The target was a bacterial protein containing a transcriptional coactivator p15 (PC4) C-terminal domain. The site was a helical surface where hydrophobic side chains and small alanines lie among charged residues, and the binder was a 124-residue nanobody.

Target sequence: MAESQEFKPLAMVGTLSTSDTSELRFYVDEYRGYPYASIRTFVSRENYSGPTKAGITMNPEVLTKVIETLEQLPPEPQASEDQELARIPRKTGLELVVRITLYRDSTGVDMREWVDDGTYKGWSKRGVRIPYGDLKKSLEYLAEMLALLREKSKSARAGTAPQAKPAASPEKKPRGRKASGEAPSEKAG

Starting nanobody: EVQLVESGGGVVQPGRSLRLSCAASGFLIFLYSMHWVRQAPGKGLEWIGNIFPKGETNYNPSLKSLVTISRDDSTNTLYLQMNSLRAEDTAIYYCAKDREIASLSPDMADLDYWGKGTLVTVSS

The predicted pose of the binder on its target:
């Protein structure tokens, strides 16, 4: 284990200030050749500057579900109490839980791991909270991280064992009604 | 529910300019590649261009000098500015959404939701 390893992610996407001495960092990094997205609290204090345990990591599937969950939120907070929005399975005994939380007159989005591994059941220290007013900027950062993860995952997989076959070229799709609008097609719309 | 509603079409004289709007609901347009596509009478679909989540635009090379795509994230609305219109620009104009969050590949095959379109007729 390296004692003095510097913070050198694959890509630093953006930050949100949380106090004069702390910020959330949105970045893409890798572990054993596998890229992942991270949101993590970093502090800059007299006796310590660097990452904290308050953070989450996400692969492309988890990140997609987080974005989809947050996309449905209104631009202004409307909740009058804490509200669970999603539970996203990570692996056996581990979920990422997305909630609206109310804390000292402020509404935020809390993303935090829940553990149920047979010996411990409860919240993990691995989590972050984003003020609701930063939701749009957070979504922009999350989307950029997702694009980066897809790009770097393709590069990593190109150097590994064969993968599931890619989807065939799209054939002409039936022009069914799926929303209020109907796309132009070979069938008259 | 995802919905796209185009507006701003109508009859316009050759040489004039026109701005089309596409109001989106059920999703946030800044998370997706958003596209404009048109279909002239009796013709196939012609891709006009797109705007990526970060705001970069791509255009059909044959239309690049005539069109500008923009959006307003606060109203969740996509725009198409068209200039120097000619009779050949008569078409139904559609806005469409890429199915994939943050896609960087502008491919018409990946457009999952379309508006009903707005008719532009360029006629003297």
């Amino acid at each position: 284990m390296a004692e003095s390893q510097e913070f050198k992610p694959l890509a630093m996407v953006g930050t949100l200030s949380t106090s004069d001495t702390s910020e959330l960092r949105f970045y893409v990094d890798e572990y054993r050749g596998y890229p992942y997205a991270s949101i993590r609290t970093f502090v800059s204090r007299e006796n310590y500057s660097g990452p904290t345990k308050a953070g989450i990591t996400m692969n492309p599937e988890v990140l997609t579900k987080v974005i989809e969950t947050l996309e449905q939120l209104p631009p202004e907070p409307q909740a009058s109490e804490d509200q669970e929005l999603a539970r996203i399975p990570r692996k056996t005994g581990l979920e990422l839980v997305v909630r609206i939380t109310l804390y000292r007159d402020s509404t935020g989005v809390d993303m935090r791991e829940w553990v149920d591994d047979g010996t411990y059941k409860g919240w993990s220290k691995r989590g972050v909270r984003i003020p609701y007013g930063d939701l749009k900027k957070s979504l922009e950062y999350l989307a950029e991280m997702l694009a980066l993860l897809r790009e770097k995952s393709k590069s990593a997989r190109a150097g590994t064992a064969p993968q599931a076959k890619p989807a065939a070229s799209p054939e002409k799709k039936p022009r069914g009604r799926k929303a209020s609008g109907e796309a132009p097609s070979e069938k008259a719309g | 529910e995802v919905q796209l509603v185009e507006s701003g079409g109508g009859v316009v004289q050759p040489g004039r300019s026109l701005r089309l709007s596409c109001a989106a609901s059920g999703f946030l347009i800044f998370l997706y590649s958003m596209h404009w596509v048109r279909q002239a009478p009796g013709k196939g679909l012609e891709w006009i261009g797109n705007i990526f989540p970060k705001g970069e635009t791509n255009y059909n090379p044959s239309l690049k000098s005539l069109v500008t795509i923009s959006r307003d994230d606060s109203t969740n609305t996509l725009y198409l500015q068209m200039n120097s219109l000619r009779a050949e620009d008569t078409a139904i104009y559609y806005c469409a959404k890429d199915r994939e969050i943050a896609s960087l590949s502008p491919d018409m095959a990946d457009l999952d939701y379309w508006g009903k379109g707005t008719l532009v007729t360029v006629s003297s």

Every structure and outcome described here was predicted by a structural model, and none was verified by measurement. Residues are numbered sequentially along each chain, without an antibody numbering scheme.

At the start, the nanobody's first loop, CDR1, lay against target Ile67, Glu71, Lys136, Leu139 and Glu140. CDR2 reached target Glu144, while CDR3 met target Ile67, Ala143, Leu146, Ala147 and Arg150. In the framework, binder Asp73 formed a salt bridge with target Lys136. Each mutant was built from, and compared with, the best design so far, called the reference.

## Mutant 1: P53Y

Binder Pro53, in CDR2, had no lasting contact with the target. Replacing it with tyrosine was predicted to boost binding, and the mutant became the reference.

Tyr53 lay against target Ala143, Glu144 and Ala147 and hydrogen-bonded to Glu144. Alanines leave room on a helix for a ring, which may explain the gain. The pose also shifted: the backbone of binder Gly26 gained a hydrogen bond to target Gln72, while binder Leu104 left target Ala147.

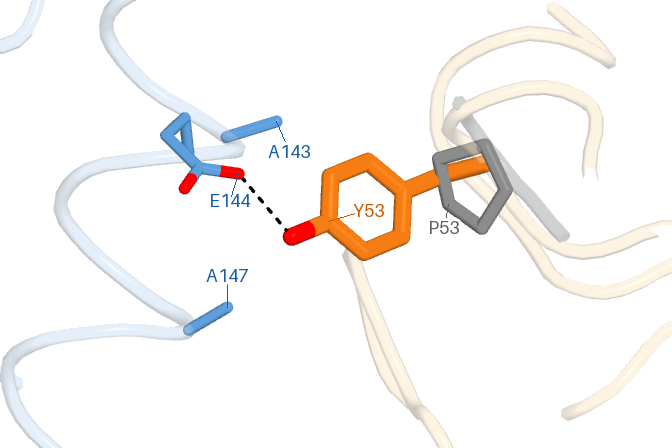
P53Y, with the old side chain in gray, the new one in orange, and target Ala143, Glu144 and Ala147 in blue. These views use one predicted model apiece and draw its polar contacts as dashes; only those that persist from model to model count as bonds in the text.

## Mutant 2: I101V

In CDR3, binder Ile101 rested on target Ile67 and Leu146, with its backbone hydrogen-bonded to target Arg150. Shortening it to valine was predicted to be damaging.

Valine kept those partners and added target Ala143, but the nanobody took a different pose. The shorter side chain may have reached the hydrophobic patch only at a cost to the overall fit.

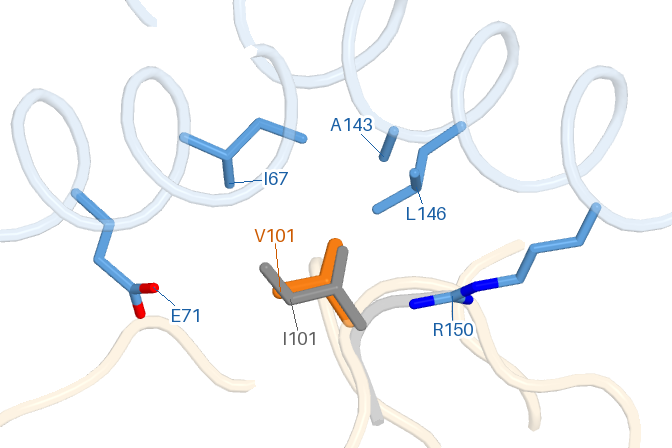
I101V beside target Ile67, Glu71, Ala143, Leu146 and Arg150.

## Mutant 3: F30E

Binder Phe30, in CDR1, pressed against target Lys136, Leu139 and Glu140. Glutamate here was predicted to diminish binding severely.

The model found no reliable placement for this mutant. A plausible cause is that a ring covering nonpolar surface gave way to a negative charge near target Glu140.

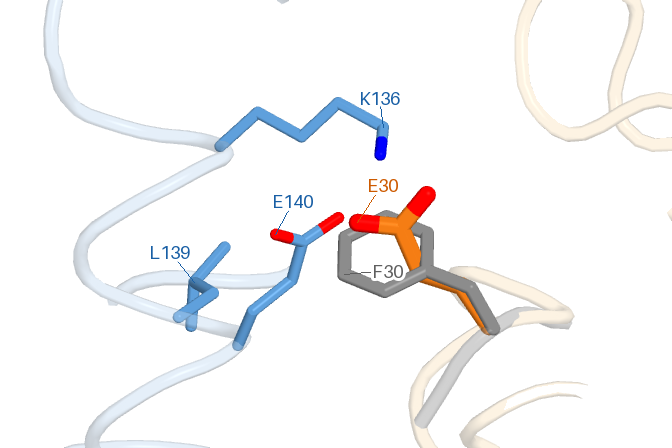
F30E laid onto the reference pose, with target Lys136, Leu139 and Glu140.

## Mutant 4: S105R

Binder Ser105, a CDR3 residue without a consistent target partner, was changed to arginine. The replacement was predicted to be advantageous and was carried forward alongside P53Y.

The nanobody adopted a different pose, yet Arg105 found no consistent partner either. The contacts did not explain this gain.

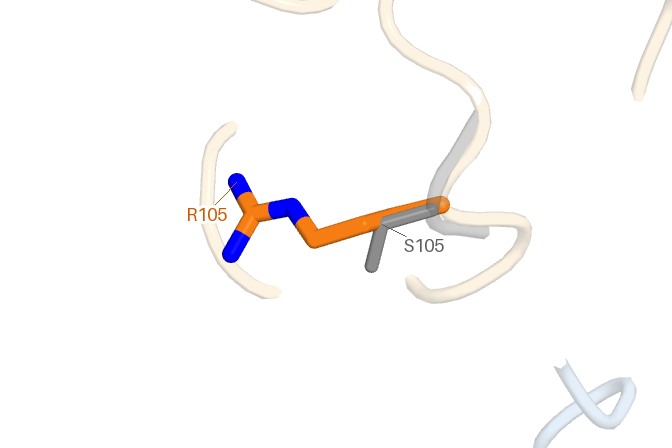
S105R, with no target residue near enough to be drawn.

## Mutant 5: Y53V

Valine replaced binder Tyr53, which covered target Ala143, Glu144 and Ala147 and hydrogen-bonded to the glutamate. Predicted binding diminished, so tyrosine stayed.

Val53 touched only target Ala143, in a changed pose. In this background, the rest of the interface apparently did not make up for the ring's reach and its hydroxyl group.

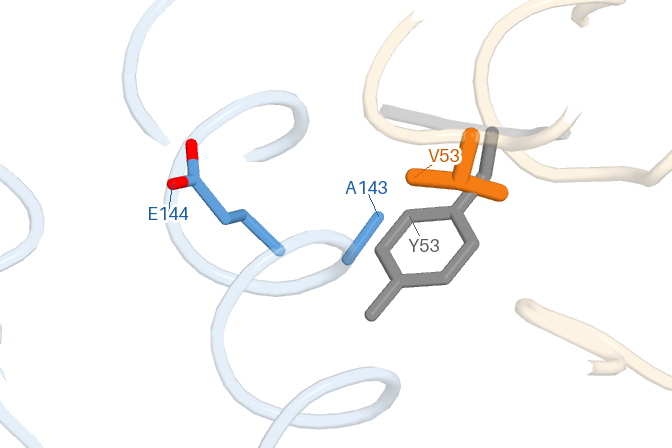
Y53V next to target Ala143 and Glu144.

## Mutant 6: K54G

Binder Lys54, in CDR2, leaned on target Glu144 and formed a salt bridge with it. The model predicted that a change to glycine would be damaging.

Gly54 held no regular contact, and the pose shifted. Losing the charge pair probably contributed, and glycine may also have made the loop more flexible.

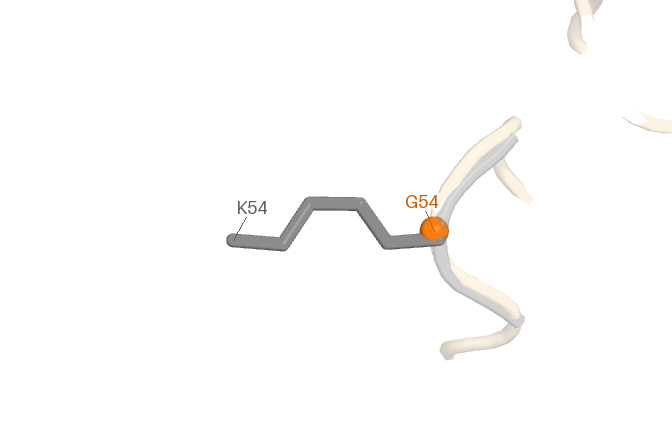
K54G, with no target residue within drawing range.

## Mutant 7: N58V

Further along CDR2, binder Asn58 touched target Ala164, outside the helical site. Valine was predicted to be tolerated, with no clear gain, and the reference was kept.

The contact disappeared as the pose shifted, which suggests that it had contributed little.

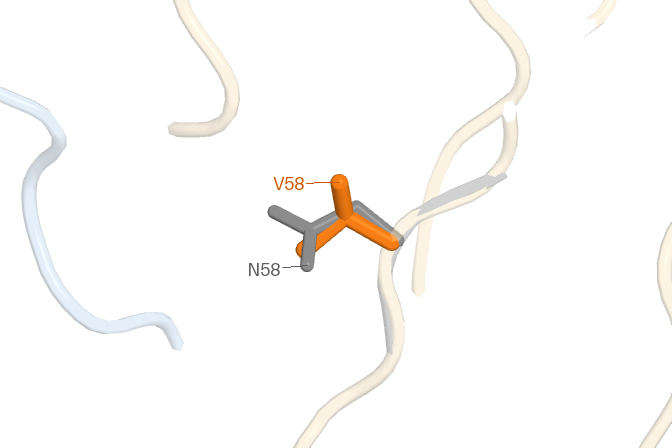
N58V, with no target residue close enough to show.

## Mutant 8: A102S

Binder Ala102, in CDR3, sat against target Ala143. Serine left predicted binding about the same and was not adopted.

In a shifted pose, Ser102 kept that contact, hydrogen-bonded to the backbone of target Ala143, and bonded to target Arg150 through both side chain and backbone. A polar group gives up bonds to water on entering an interface, so the new bonds may only have repaid that cost.

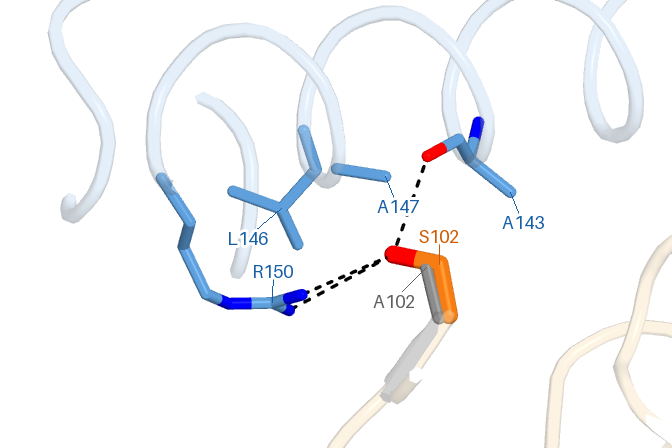
A102S among target Ala143, Leu146, Ala147 and Arg150.

## Mutant 9: Y32A

In CDR1, binder Tyr32 lay against target Glu71 and hydrogen-bonded to it. Cutting it back to alanine was predicted to be highly damaging.

No dependable pose emerged. Alanine has neither the ring nor the hydroxyl, so the loop had probably lost an important anchor.

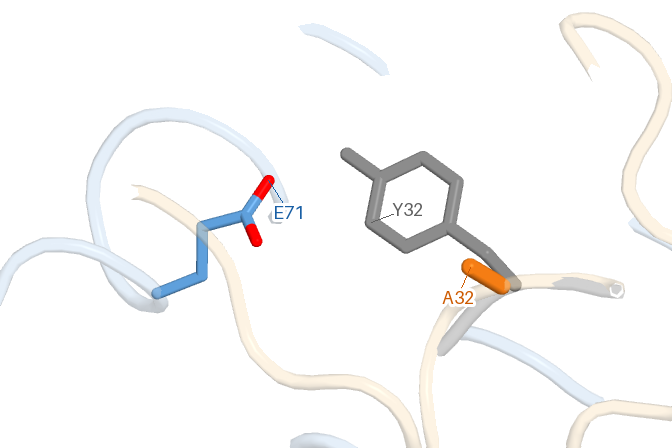
Y32A laid onto the reference pose, with target Glu71.

## Mutant 10: P106T

Binder Pro106, in CDR3, touched target Gln163, beyond the helical site. Threonine was predicted to boost binding, and it joined P53Y+S105R in the reference.

Thr106 made no persistent target contact, and the pose shifted. Removing proline's backbone constraint may have let CDR3 settle more comfortably, but the contacts themselves offered no explanation.

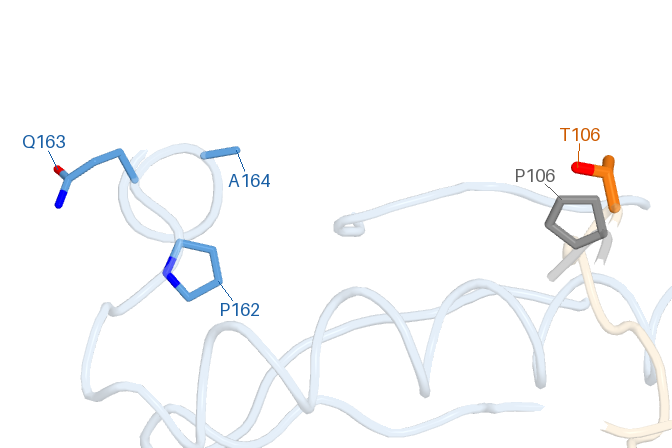
P106T near target Pro162, Gln163 and Ala164.

## Mutant 11: Y32K

Lysine took the place of binder Tyr32, a packing and hydrogen-bonding partner of target Glu71. This replacement was predicted to diminish binding.

Despite its opposite charge, Lys32 formed no stable contact with the glutamate or any other target residue. Together with the alanine result, this suggests that the position depended on tyrosine's shape and precisely placed hydroxyl.

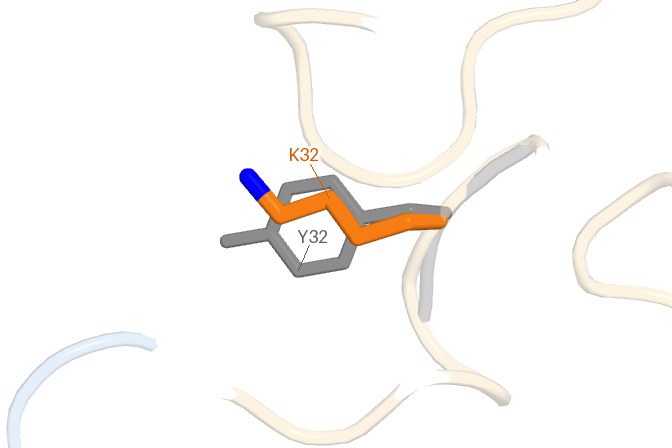
Y32K, with no target residue near enough to appear.

## Mutant 12: L28F

Binder Leu28, in CDR1, rested on target Glu71 and made a backbone hydrogen bond to it. With phenylalanine there, predicted binding diminished sharply.

Phe28 touched target Glu71 and Leu139, but the backbone bond was gone. The bulkier ring may have pushed the loop out of position, at a cost that extra hydrophobic contact could not cover.

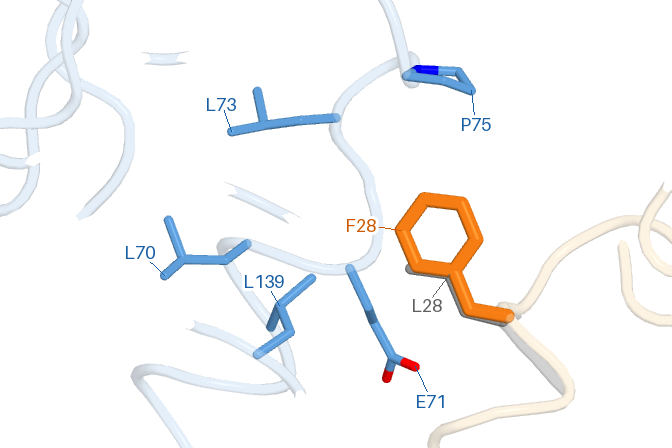
L28F with target Leu70, Glu71, Leu73, Pro75 and Leu139.

## Mutant 13: L28H

Binder Leu28, with the same contacts to target Glu71, was next changed to histidine. The replacement was predicted to be damaging, though less so than phenylalanine.

His28 kept both interactions and added a hydrogen bond to the glutamate's backbone. Elsewhere, however, binder Gly26 lost its bond to target Gln72, and binder Lys54 lost its packing against target Glu144. Both rings seemed to fit the interface less well than leucine.

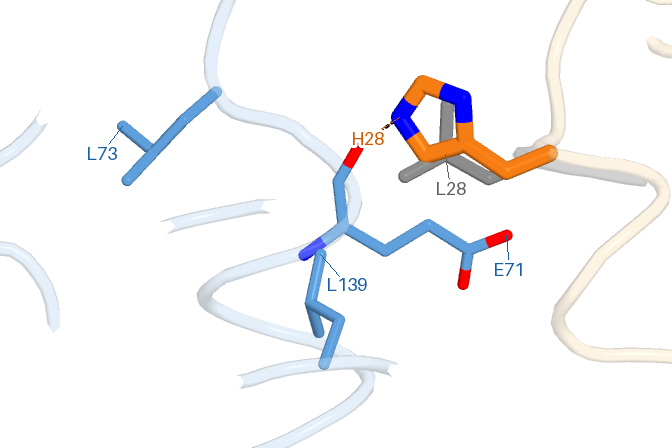
L28H with target Glu71, Leu73 and Leu139.

## Mutant 14: A102F

Phenylalanine replaced binder Ala102 at its contact with target Ala143. The predicted effect was severely damaging.

The mutant could not be placed with confidence. Since serine had been tolerated, size was the likely problem: this part of CDR3 appeared to lie too close to the helix to admit a ring.

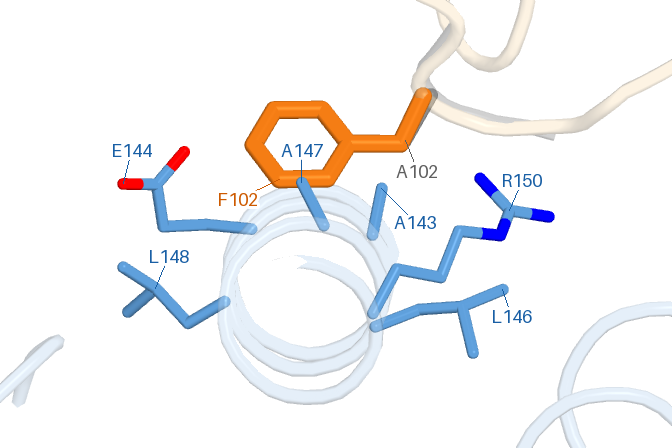
A102F laid onto the reference pose, with target residues including Ala143, Leu146, Ala147 and Arg150.

## Mutant 15: F30E

Glutamate again replaced binder Phe30, which still covered target Lys136, Leu139 and Glu140 in a reference that now included S105R+P106T. Once more, it was predicted to diminish binding greatly.

This time a shifted pose showed Glu30 in a salt bridge with target Lys136, without the ring's packing. Binder Ile101 gained contact with target Ala143, but binder Leu31, Lys54 and Asp73 lost their packing against target Ile67, Glu144 and Lys136, respectively. A charge pair was apparently a poor substitute for a broad nonpolar contact.

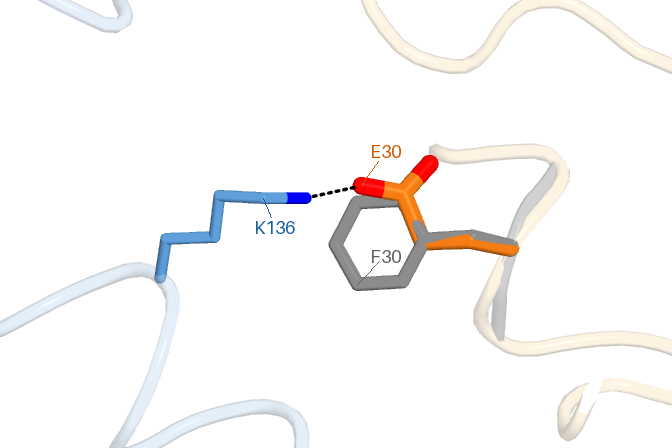
F30E beside target Lys136.

## Mutant 16: Y53V

With P106T now present, valine again replaced binder Tyr53, the partner of target Ala143, Glu144 and Ala147. Here it was predicted to be tolerated, and the reference remained unchanged.

Val53 still reached only target Ala143. As the pose shifted, binder Lys54 moved its salt bridge from target Glu144 to Glu151 and met target Ala147, while binder Ala102 reached target Leu146. These gains may have offset the missing ring, along with the lost bond from binder Gly26 to target Gln72 and the lost packing of binder Asp73 against target Lys136. The value of tyrosine thus seemed to depend on the surrounding sequence.

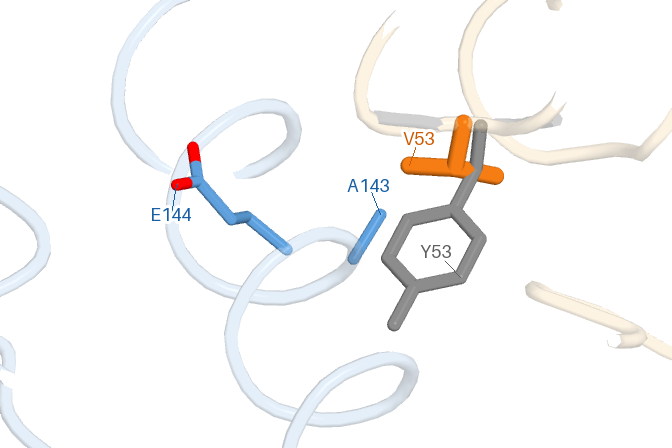
Y53V alongside target Ala143 and Glu144.

## Mutant 17: S103Y

Binder Ser103, in CDR3, only grazed target Arg150. Enlarging it to tyrosine was predicted to be damaging.

The ring made equally little contact, while the pose shifted and binder Glu100 stopped packing against target Arg150. The added bulk probably disturbed a neighboring interaction without supplying one of its own.

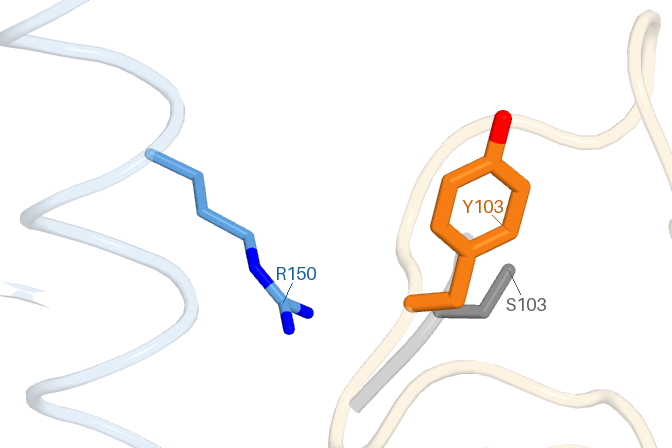
S103Y near target Arg150.

## The resulting nanobody

The best design overall was mutant 10, carrying P53Y+S105R+P106T. It was predicted to bind far better than the start, and its interface was modelled with confidence.

Final nanobody: EVQLVESGGGVVQPGRSLRLSCAASGFLIFLYSMHWVRQAPGKGLEWIGNIFYKGETNYNPSLKSLVTISRDDSTNTLYLQMNSLRAEDTAIYYCAKDREIASLRTDMADLDYWGKGTLVTVSS

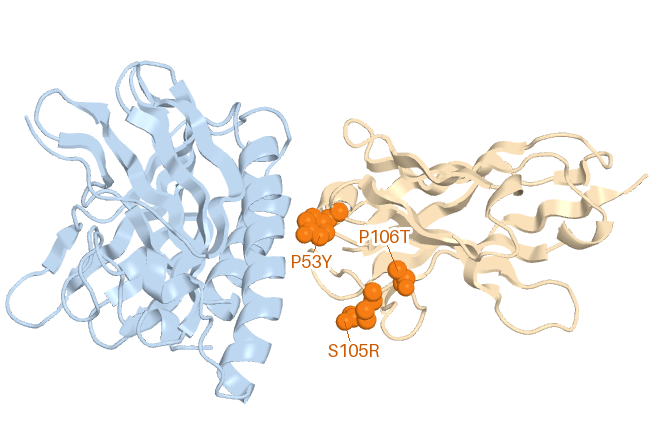
The final complex, with the target in pale blue, the binder in pale orange, and the side chains of P53Y+S105R+P106T as orange spheres.

## What this target wants from a binder

The predictions favored a closely fitted CDR1. That meant leucine at binder position 28 and tyrosine at 32 against target Glu71, with phenylalanine at 30 spanning target Lys136, Leu139 and Glu140. Binder Leu31 also covered hydrophobic surface, although it was never varied.

In CDR2, they favored lysine at 54 within reach of a target glutamate, and tyrosine at 53 over target Ala143 and Ala147. Valine matched that tyrosine in one background but fell short in another.

In CDR3, they favored isoleucine at 101 against target Ile67 and Leu146, and a small residue, alanine or serine, at 102. Arginine at 105 and threonine at 106 were preferred despite having no lasting target contact. The salt bridges from binder Glu100 to target Arg150 and from binder Asp73 to target Lys136 were present in the final model, but neither binder residue was tested.

The predictions argued against rings at binder positions 28, 102 and 103, against trimming 32, 54 or 101, and against trading the aromatics at 30 and 32 for charges, even with an opposite charge nearby. On this surface they favored side chains of the right size and shape, and an added hydrogen bond or salt bridge was no guarantee of better predicted binding.